# Fitting a nanobody to phthalate dioxygenase reductase

How does one protein grip a surface where exposed backbone, hydrophobic side chains and charges of both signs lie side by side? It must cover the greasy patches while giving buried polar groups partners to replace water. That is the problem posed by our target, the FAD-binding FR-type domain of phthalate dioxygenase reductase from Burkholderia cepacia.

The target sequence: DGFLRLKIASKEKIARDIWSFELTDPQGAPLPPFEAGANLTVAVPNGSRRTYSLCNDSQERNRYVIAVKRDSNGRGGSISFIDDTSEGDAVEVSLPRNEFPLD

The starting nanobody: EVQLVESGGGVVQPGGSLRLSCAASGFTFSLYFMYWYRQAAGIERELIASISFIGGTGYVKSVKGRFTISRDNSENTMYLQMNSLRAEDTGLYYCAKQPALFAEGYDEDNPLKLYWGQGTLVTVSS

Modelled complex:
Amino acid sequence: DGFLRLKIASKEKIARDIWSFELTDPQGAPLPPFEAGANLTVAVPNGSRRTYSLCNDSQERNRYVIAVKRDSNGRGGSISFIDDTSEGDAVEVSLPRNEFPLD
Amino acid sequence: EVQLVESGGGVVQPGGSLRLSCAASGFTFSLYFMYWYRQAAGIERELIASISFIGGTGYVKSVKGRFTISRDNSENTMYLQMNSLRAEDTGLYYCAKQPALFAEGYDEDNPLKLYWGQGTLVTVSS
Repeated sequence: DGFLRLKIASKEKIARDIWSFELTDPQGAPLPPFEAGANLTVAVPNGSRRTYSLCNDSQERNRYVIAVKRDSNGRGGSISFIDDTSEGDAVEVSLPRNEFPLD
Repeated sequence: EVQLVESGGGVVQPGGSLRLSCAASGFTFSLYFMYWYRQAAGIERELIASISFIGGTGYVKSVKGRFTISRDNSENTMYLQMNSLRAEDTGLYYCAKQPALFAEGYDEDNPLKLYWGQGTLVTVSS
């Protein structure tokens, strides 16, 4: 498993306490493809790692989209990601995993 | 209580088409990722398609281009349009629901436990 260094191309509040992040290659290259059940692990600014399911259509090759609920319940990973990032920032993410584990 | 009820299965010749439905109740359908799995005899269930809360879709390679997943949030129903069916598509088809809301993250070390329907049988035979 390698990590990708992507750019936050868009950060948009889409509902109460929920932000959408569009992640792209900093030089505009196509991203590794993903399939059903794909998820992405994000290294957030506070040092924790959080995993989110990809929301966009898998036919898209130029972006990954995740939705993140700002939630004080955990170790602050979602708060850190939402509060401590801006459009244009770099973020490190895993390669997409295409398997959704059973049980 | 979460309920997922699949329908639309049946017997079809190779090259044929079927449309499966998954009627959902007991939760706010629009807030969850939904999935189709299938299980052939003697094999573990396999994920074949996913659809996000906003309609983004994913497929495994064996069905990509032949199957289309969709959802109708106003009817609390997910669909699977299956075209160009092959004998290897025979199996029991299940819809499944992710337990967490679409935007809740999770730890890699805590595998998610899906909610399952009872399945609908698809038989592709000549």

Every structure and binding effect here is computed, so none should be taken as an experimental result. Numbering runs sequentially along each chain and follows no antibody scheme.

In the starting model, the binder's CDR2 loop lies along target A36, G37 and C55 through S58. CDR3 reaches the strands bearing target R50, T51 and K69, and joins CDR1 and the framework in covering target F100 through D103. Each mutant is made from, and judged against, the best design so far: the incumbent.

## 1. I54F

Is I54F likely to reinforce the interaction with the target? No, it likely undermines it severely. Binder I54, in CDR2, rests against target C55, and with phenylalanine there the model finds no reliable binding arrangement. The rigid ring may be too bulky for this spot.

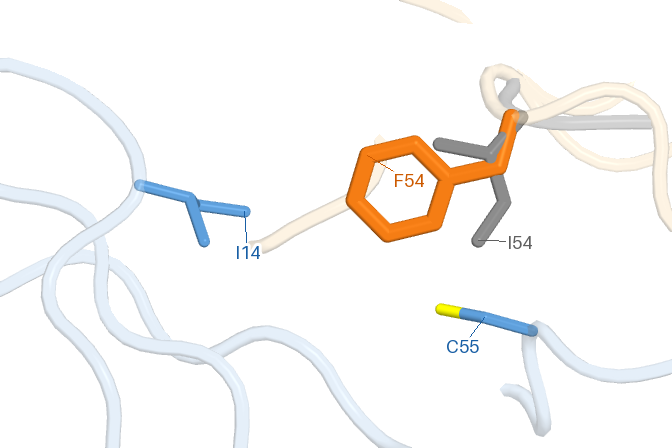
I54F near target I14 and C55, with the old side chain gray, the new one orange and target residues blue. In every panel, a dashed line is a polar contact in that particular model; the description keeps to bonds found in a majority of the models.

## 2. T57A

What happens to binding in the T57A mutant? It likely goes up slightly. The CDR2 threonine hydrogen-bonds to target D57 through its side chain and to target S58 through its backbone. Alanine reaches both with backbone alone, which suggests that the hydroxyl is dispensable. T57A is carried forward.

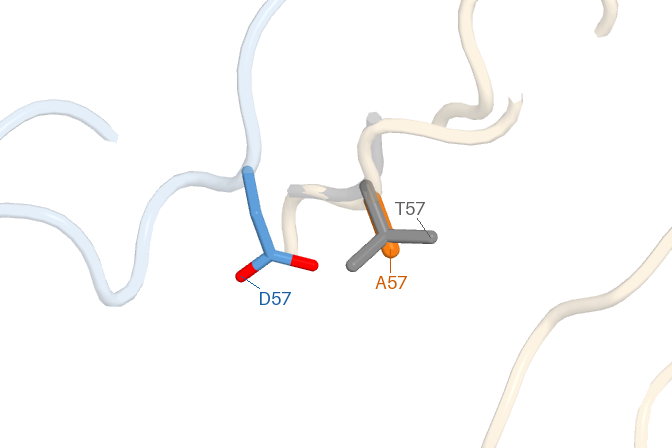
T57A beside target D57.

## 3. F53H

Which word fits the F53H mutant's binding, stronger or weaker? Neither; it is predicted to be about equal. Histidine keeps this CDR2 position against target C55 but loses target A67. Elsewhere, binder Y35 and Q98 gain hydrogen bonds while binder Y59 loses its own, so the changes may cancel. The incumbent stays.

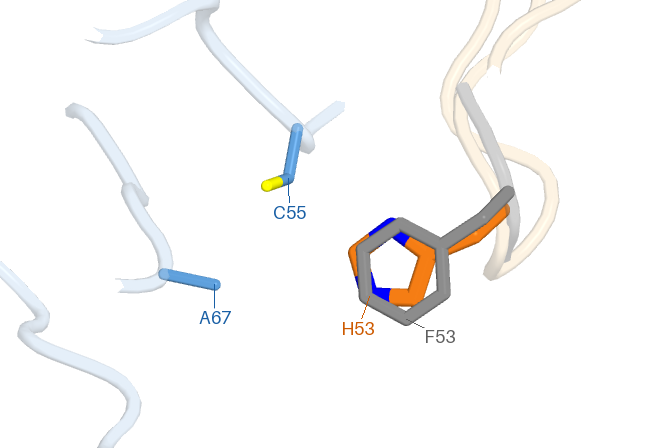
F53H with target C55 and A67.

## 4. G58F

True or false: relative to the incumbent, G58F would favor binding? False; it is predicted to disfavor binding heavily. Binder G58, in CDR2, only grazes target E35, A36 and S58, yet the mutant cannot be docked convincingly. A residue that makes little contact may still have no room to grow.

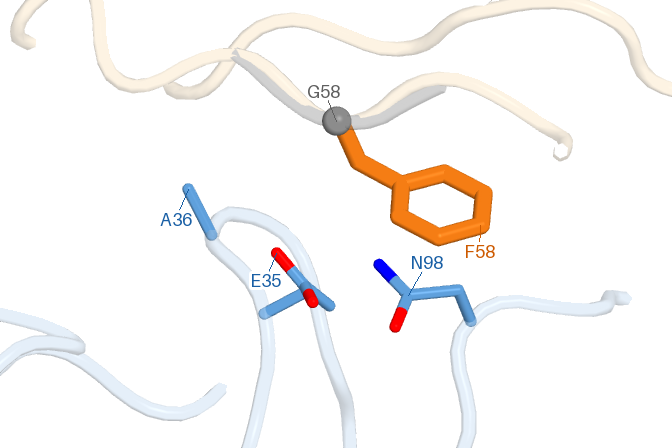
G58F with target E35, A36 and N98, the old binder laid onto the new pose.

## 5. I54M+Y59L+Y106Q

Should we expect I54M+Y59L+Y106Q to reinforce the interaction? No, it is likely undermined. Methionine still meets target C55, but leucine loses the backbone hydrogen bond from binder Y59 to target A36. In CDR3, glutamine keeps the backbone bond to target T51 while giving up the tyrosine's hydrogen bond to target N39 and its packing against both residues. Either set of losses could matter, and we cannot separate them.

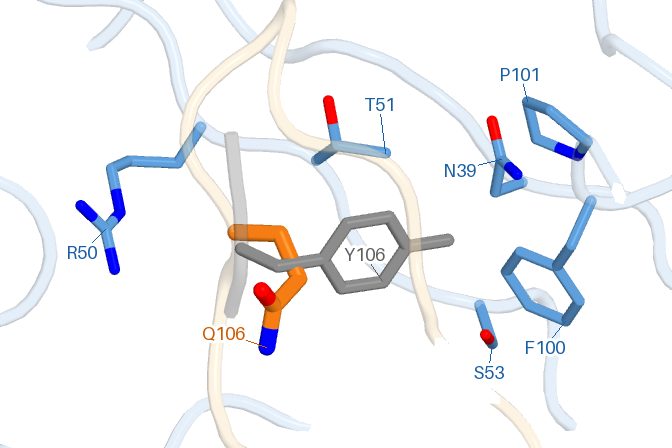
Y106Q among target N39, R50, T51 and S53.

## 6. A57T+A100G+L101P

Where does binding go with A57T+A100G+L101P? It likely goes down. Threonine restores the side-chain bond to target D57, reversing a mildly helpful mutation. In CDR3, position 100 has no lasting contact before or after, and proline removes a faint touch on target K69. Glycine and proline may also alter the loop's preferred shape, though neither is tested alone.

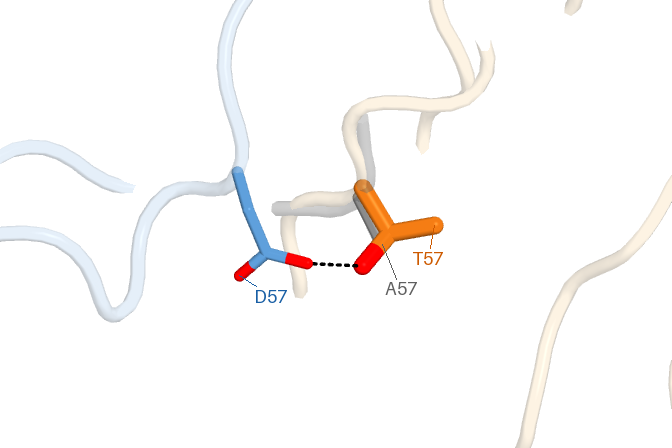
A57T next to target D57.

## 7. F33R+A57T+E104S

Is binding stronger or weaker with F33R+A57T+E104S? Much weaker, by prediction, and no credible complex emerges. In the incumbent, CDR1's F33 covers target S53, L54 and C55, binder A57 bonds to target D57 and S58, and CDR3's E104 pairs with target K69. Burying arginine's charge in place of the ring is a plausible cost, but all three positions change together.

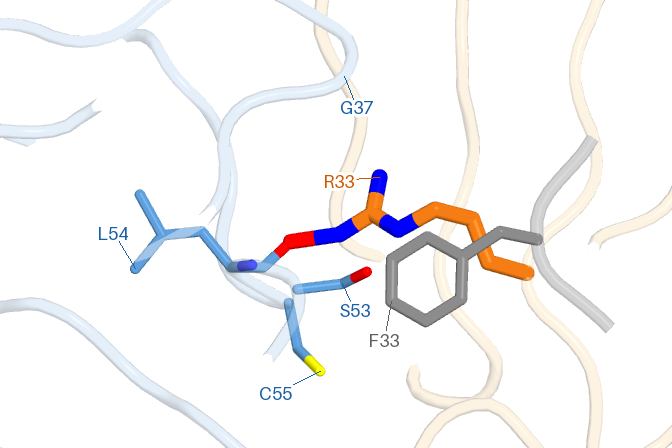
F33R with target G37, S53, L54 and C55.

## 8. G58M

True or false: G58M would improve on the incumbent's binding? False; modelled binding falls sharply. Methionine does pack against target F34, A36, L54 and S58, where glycine offers almost nothing. But binder S50 loses its hold on target A36 and G37, and binder A57 loses its bond to target D57. The added side chain seems to wedge its neighbors away from their partners.

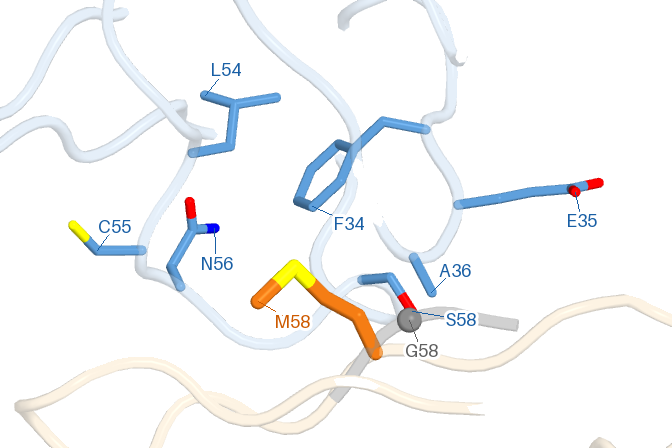
G58M among target F34, A36, L54 and S58.

## 9. G58N+A103Q+L114M

Is the interaction likely to be reinforced by G58N+A103Q+L114M? No, it is likely much weakened, with no dependable pose to inspect. In the incumbent's CDR3, A103 nestles against target I18 and A67 through K69, while L114 meets target L102. The earlier mutants at binder position 58 make asparagine a suspect, without clearing the other two mutations.

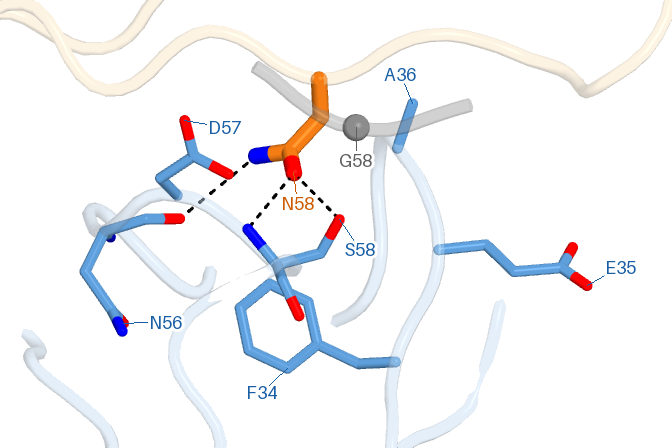
G58N near target E35, A36 and S58.

## 10. P111W

What does P111W do to binding? It likely stays put. This CDR3 proline lies against target P101 and L102, and tryptophan keeps only the former. Binder Y37 picks up target L102 as binder Y35 lets go of target F100. The large ring appears to buy nothing, and proline stays.

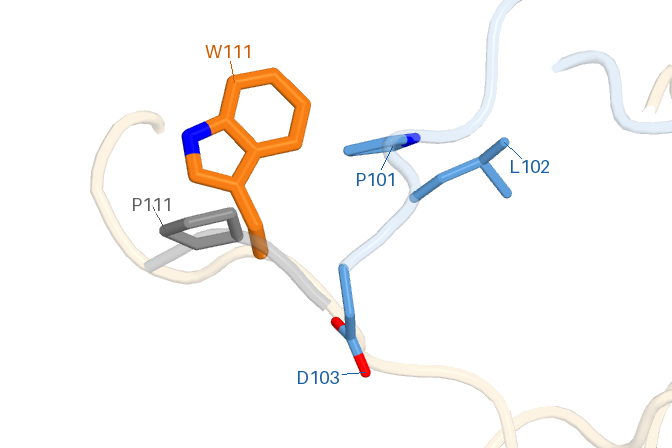
P111W beside target P101, L102 and D103.

## 11. F102W

Would you call the F102W mutant's binding stronger or weaker? Neither; it is computed to be about the same. Both rings at this CDR3 position cover target I18 and A67, with some reshuffling of nearby contacts. The hydrophobic patch seems to accept either aromatic, and the incumbent keeps phenylalanine.

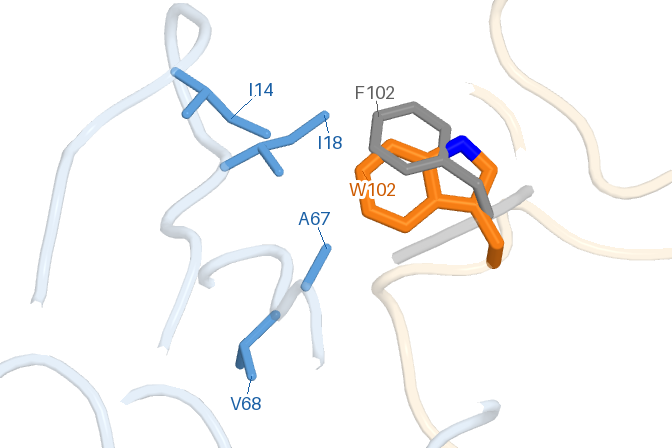
F102W with target I14, I18, A67 and V68.

## 12. A103V

Is it true that A103V would favor binding? No; predicted binding is essentially unaffected. Valine leaves alanine's niche and its backbone bond to target K69, touching target T51 instead, while binder F102 comes off target I18 and A67. New contacts form elsewhere, but they do not clearly explain why this rearrangement costs so little. Valine is not kept.

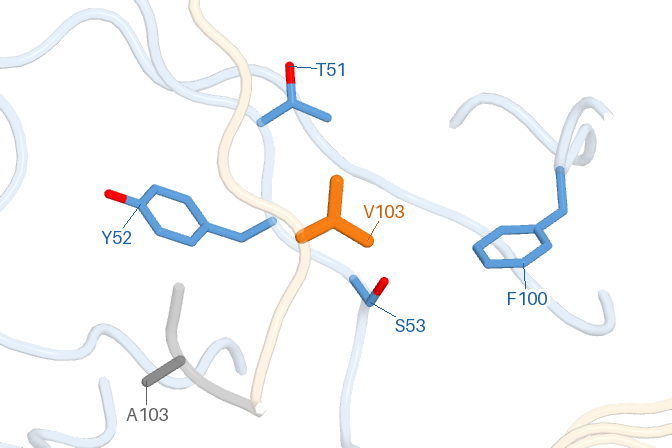
A103V with target T51, Y52, S53 and F100, the old binder laid onto the new pose.

## 13. D107Q

Is D107Q likely to strengthen the interaction? No, it probably weakens it, though this prediction is uncertain. Binder D107, in CDR3, forms a salt bridge with target R50, whereas neutral glutamine hydrogen-bonds to target R75. Binder A103 also loses its backbone bond and some packing, so the charge pair may help position the loop.

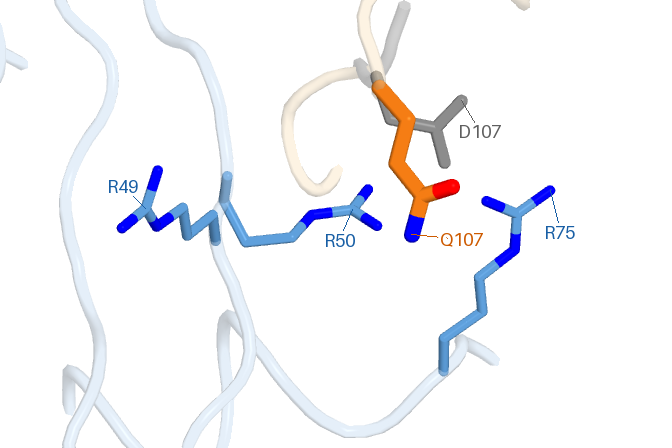
D107Q among target R49, R50 and R75.

## 14. E104S

What happens to binding with E104S alone? It likely rises a little. Glutamate's salt bridge to target K69 disappears, serine merely brushes target Y52, and framework Y37 gains contact with target L102. The local contacts do not explain the gain, although a salt bridge need not repay the cost of stripping water from its charges. E104S joins T57A in the incumbent.

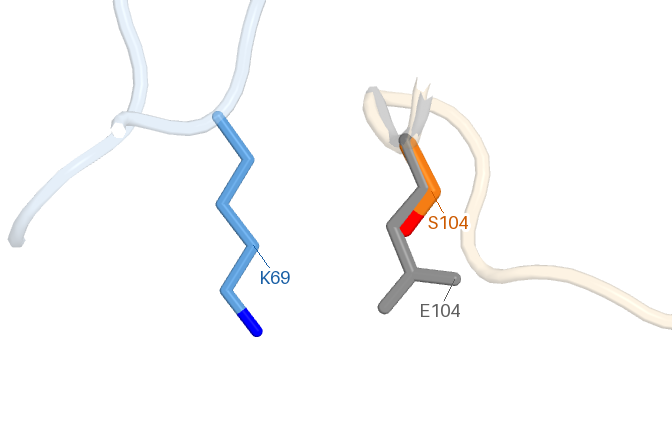
E104S beside target K69.

## 15. F53V+G56I+F102I

Stronger or weaker: how does F53V+G56I+F102I bind? Far weaker, the model predicts, and it settles on no trustworthy pose. The binder loses the rings that cover target C55, A67 and I18, and gains bulk at a CDR2 glycine that skims target C55 through D57. Lost packing, crowding or both could be responsible.

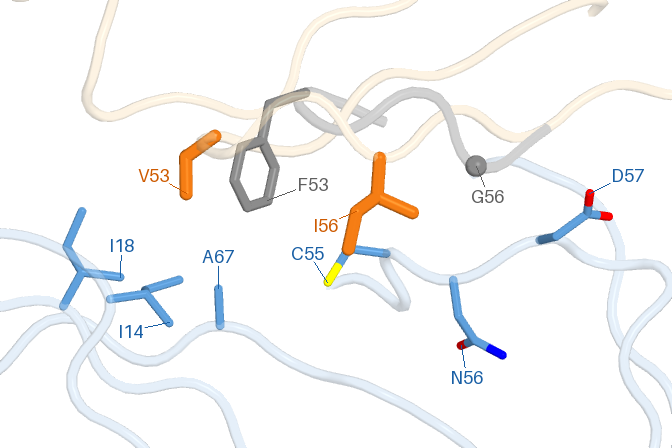
F53V+G56I with target I18, C55, N56, D57 and A67.

## 16. P111V

True or false: P111V would favor binding over the incumbent? False; binding is expected to be about unchanged. Proline, which in this incumbent touches target D103, gives way to a valine against target P101. Binder K61 gains a salt bridge to target E35, but binder E108 loses its bridge to target R97 and binder Y106 releases target N39. The trade looks even, and proline remains.

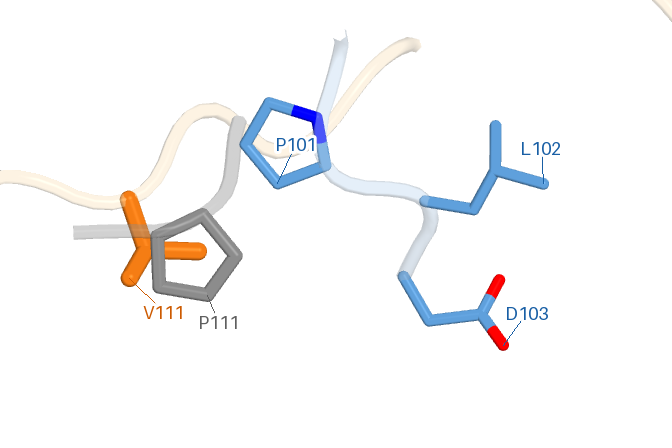
P111V near target P101, L102 and D103.

## 17. A103G

Is the interaction likely to gain from A103G? No, it is likely left as is. Glycine gives up alanine's packing against target I18 and A67 through K69, but preserves the backbone hydrogen bond to target K69. The methyl group appears expendable, and the incumbent stands.

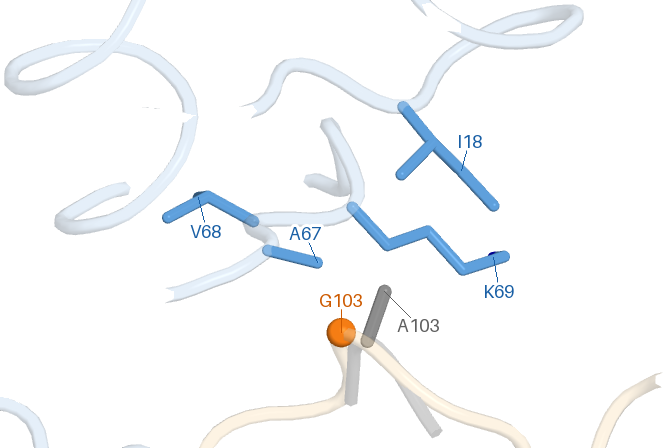
A103G with target I18, A67, V68 and K69.

## 18. F53H+P99E+A103G

What becomes of binding with F53H+P99E+A103G? It likely goes up a great deal, and all three mutations are carried forward. Histidine keeps target C55, glycine keeps the backbone bond to target K69, and CDR3's position 99 has no stable contact as proline or glutamate. Elsewhere, binder F102 reaches target I14, binder Y106 hydrogen-bonds to target S53, and binder K61 forms a salt bridge with target E35. Binder E108, P111 and L114 lose contacts.

Can we credit P99E? F53H and A103G each look neutral alone, the former in an earlier incumbent, but P99E is never isolated. Removing a proline and adding a glycine may let CDR3 settle differently, so the credit stays with the combination.

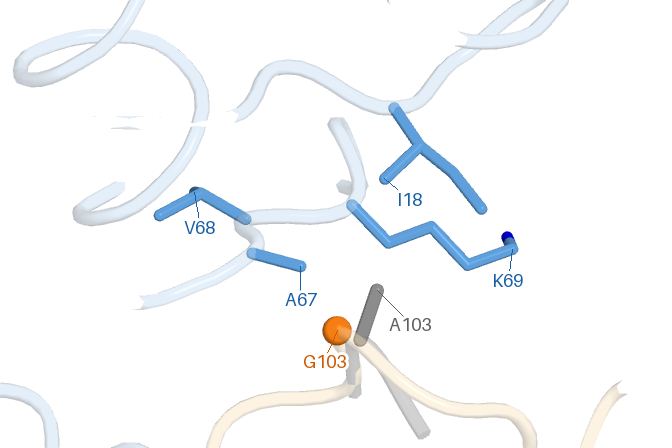
A103G in the triple mutant, with target I18, A67, V68 and K69.

## 19. S104D

Does S104D make binding stronger or weaker? Weaker, according to the model. Aspartate, like serine, only skirts target T51, Y52 and K69. Binder K61 loses its salt bridge to target E35, while binder D107 gains one to target R75, so the contacts give no clear explanation. Since serine also edges out glutamate, we may infer that negative charge is unwelcome here.

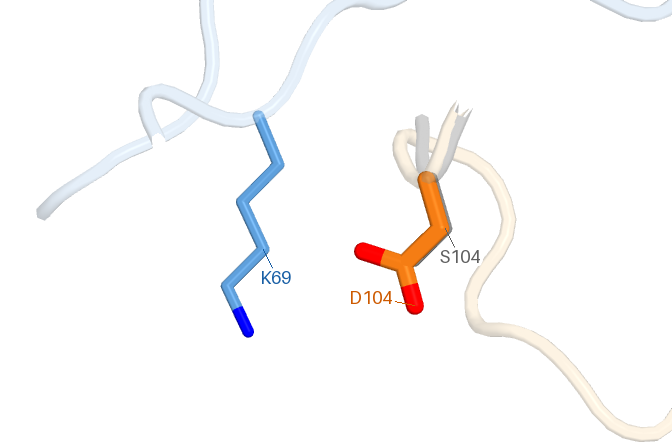
S104D beside target K69.

## What does this target want?

The best design overall is mutant 18, which carries F53H+T57A+P99E+A103G+E104S. Its interface is modelled with confidence, and it is predicted to bind far better than the start.

Its sequence: EVQLVESGGGVVQPGGSLRLSCAASGFTFSLYFMYWYRQAAGIERELIASISHIGGAGYVKSVKGRFTISRDNSENTMYLQMNSLRAEDTGLYYCAKQEALFGSGYDEDNPLKLYWGQGTLVTVSS

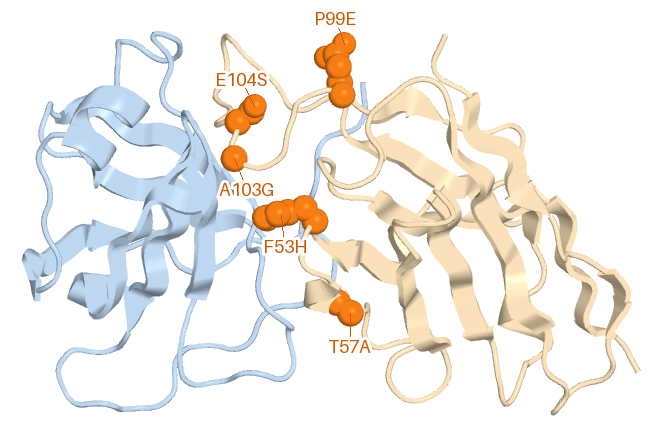
The final complex, with the target pale blue, the binder pale orange and side chains that differ from the start as orange spheres.

In CDR2, the predictions favor a close approach of the backbone: alanine at 57 and glycine at 58, with binder S50, S52 and Y59 hydrogen-bonding to the target's main chain. Around target C55 they favor the binder's F33 and I54, with phenylalanine or histidine at 53.

In CDR3, they favor an aromatic at 102 for target I18 and A67, tyrosine at 106 for target N39 and T51, and probably aspartate at 107 for target R50. Small, neutral serine suits 104, and the largest gain comes with binder H53, E99 and G103 together. Position 111 tolerates varied side chains. Binder Y35, Y37, L112, L114 and W116 supply hydrophobic cover for target F100 and L102, though none is tested alone.

What should we avoid? The predictions argue most directly against bulk at binder position 58, phenylalanine at 54 and an acid at 104. On the weaker evidence of combined mutations, they also discourage arginine at 33, bulk at 56, and removing the rings at 53, 59, 102 or 106.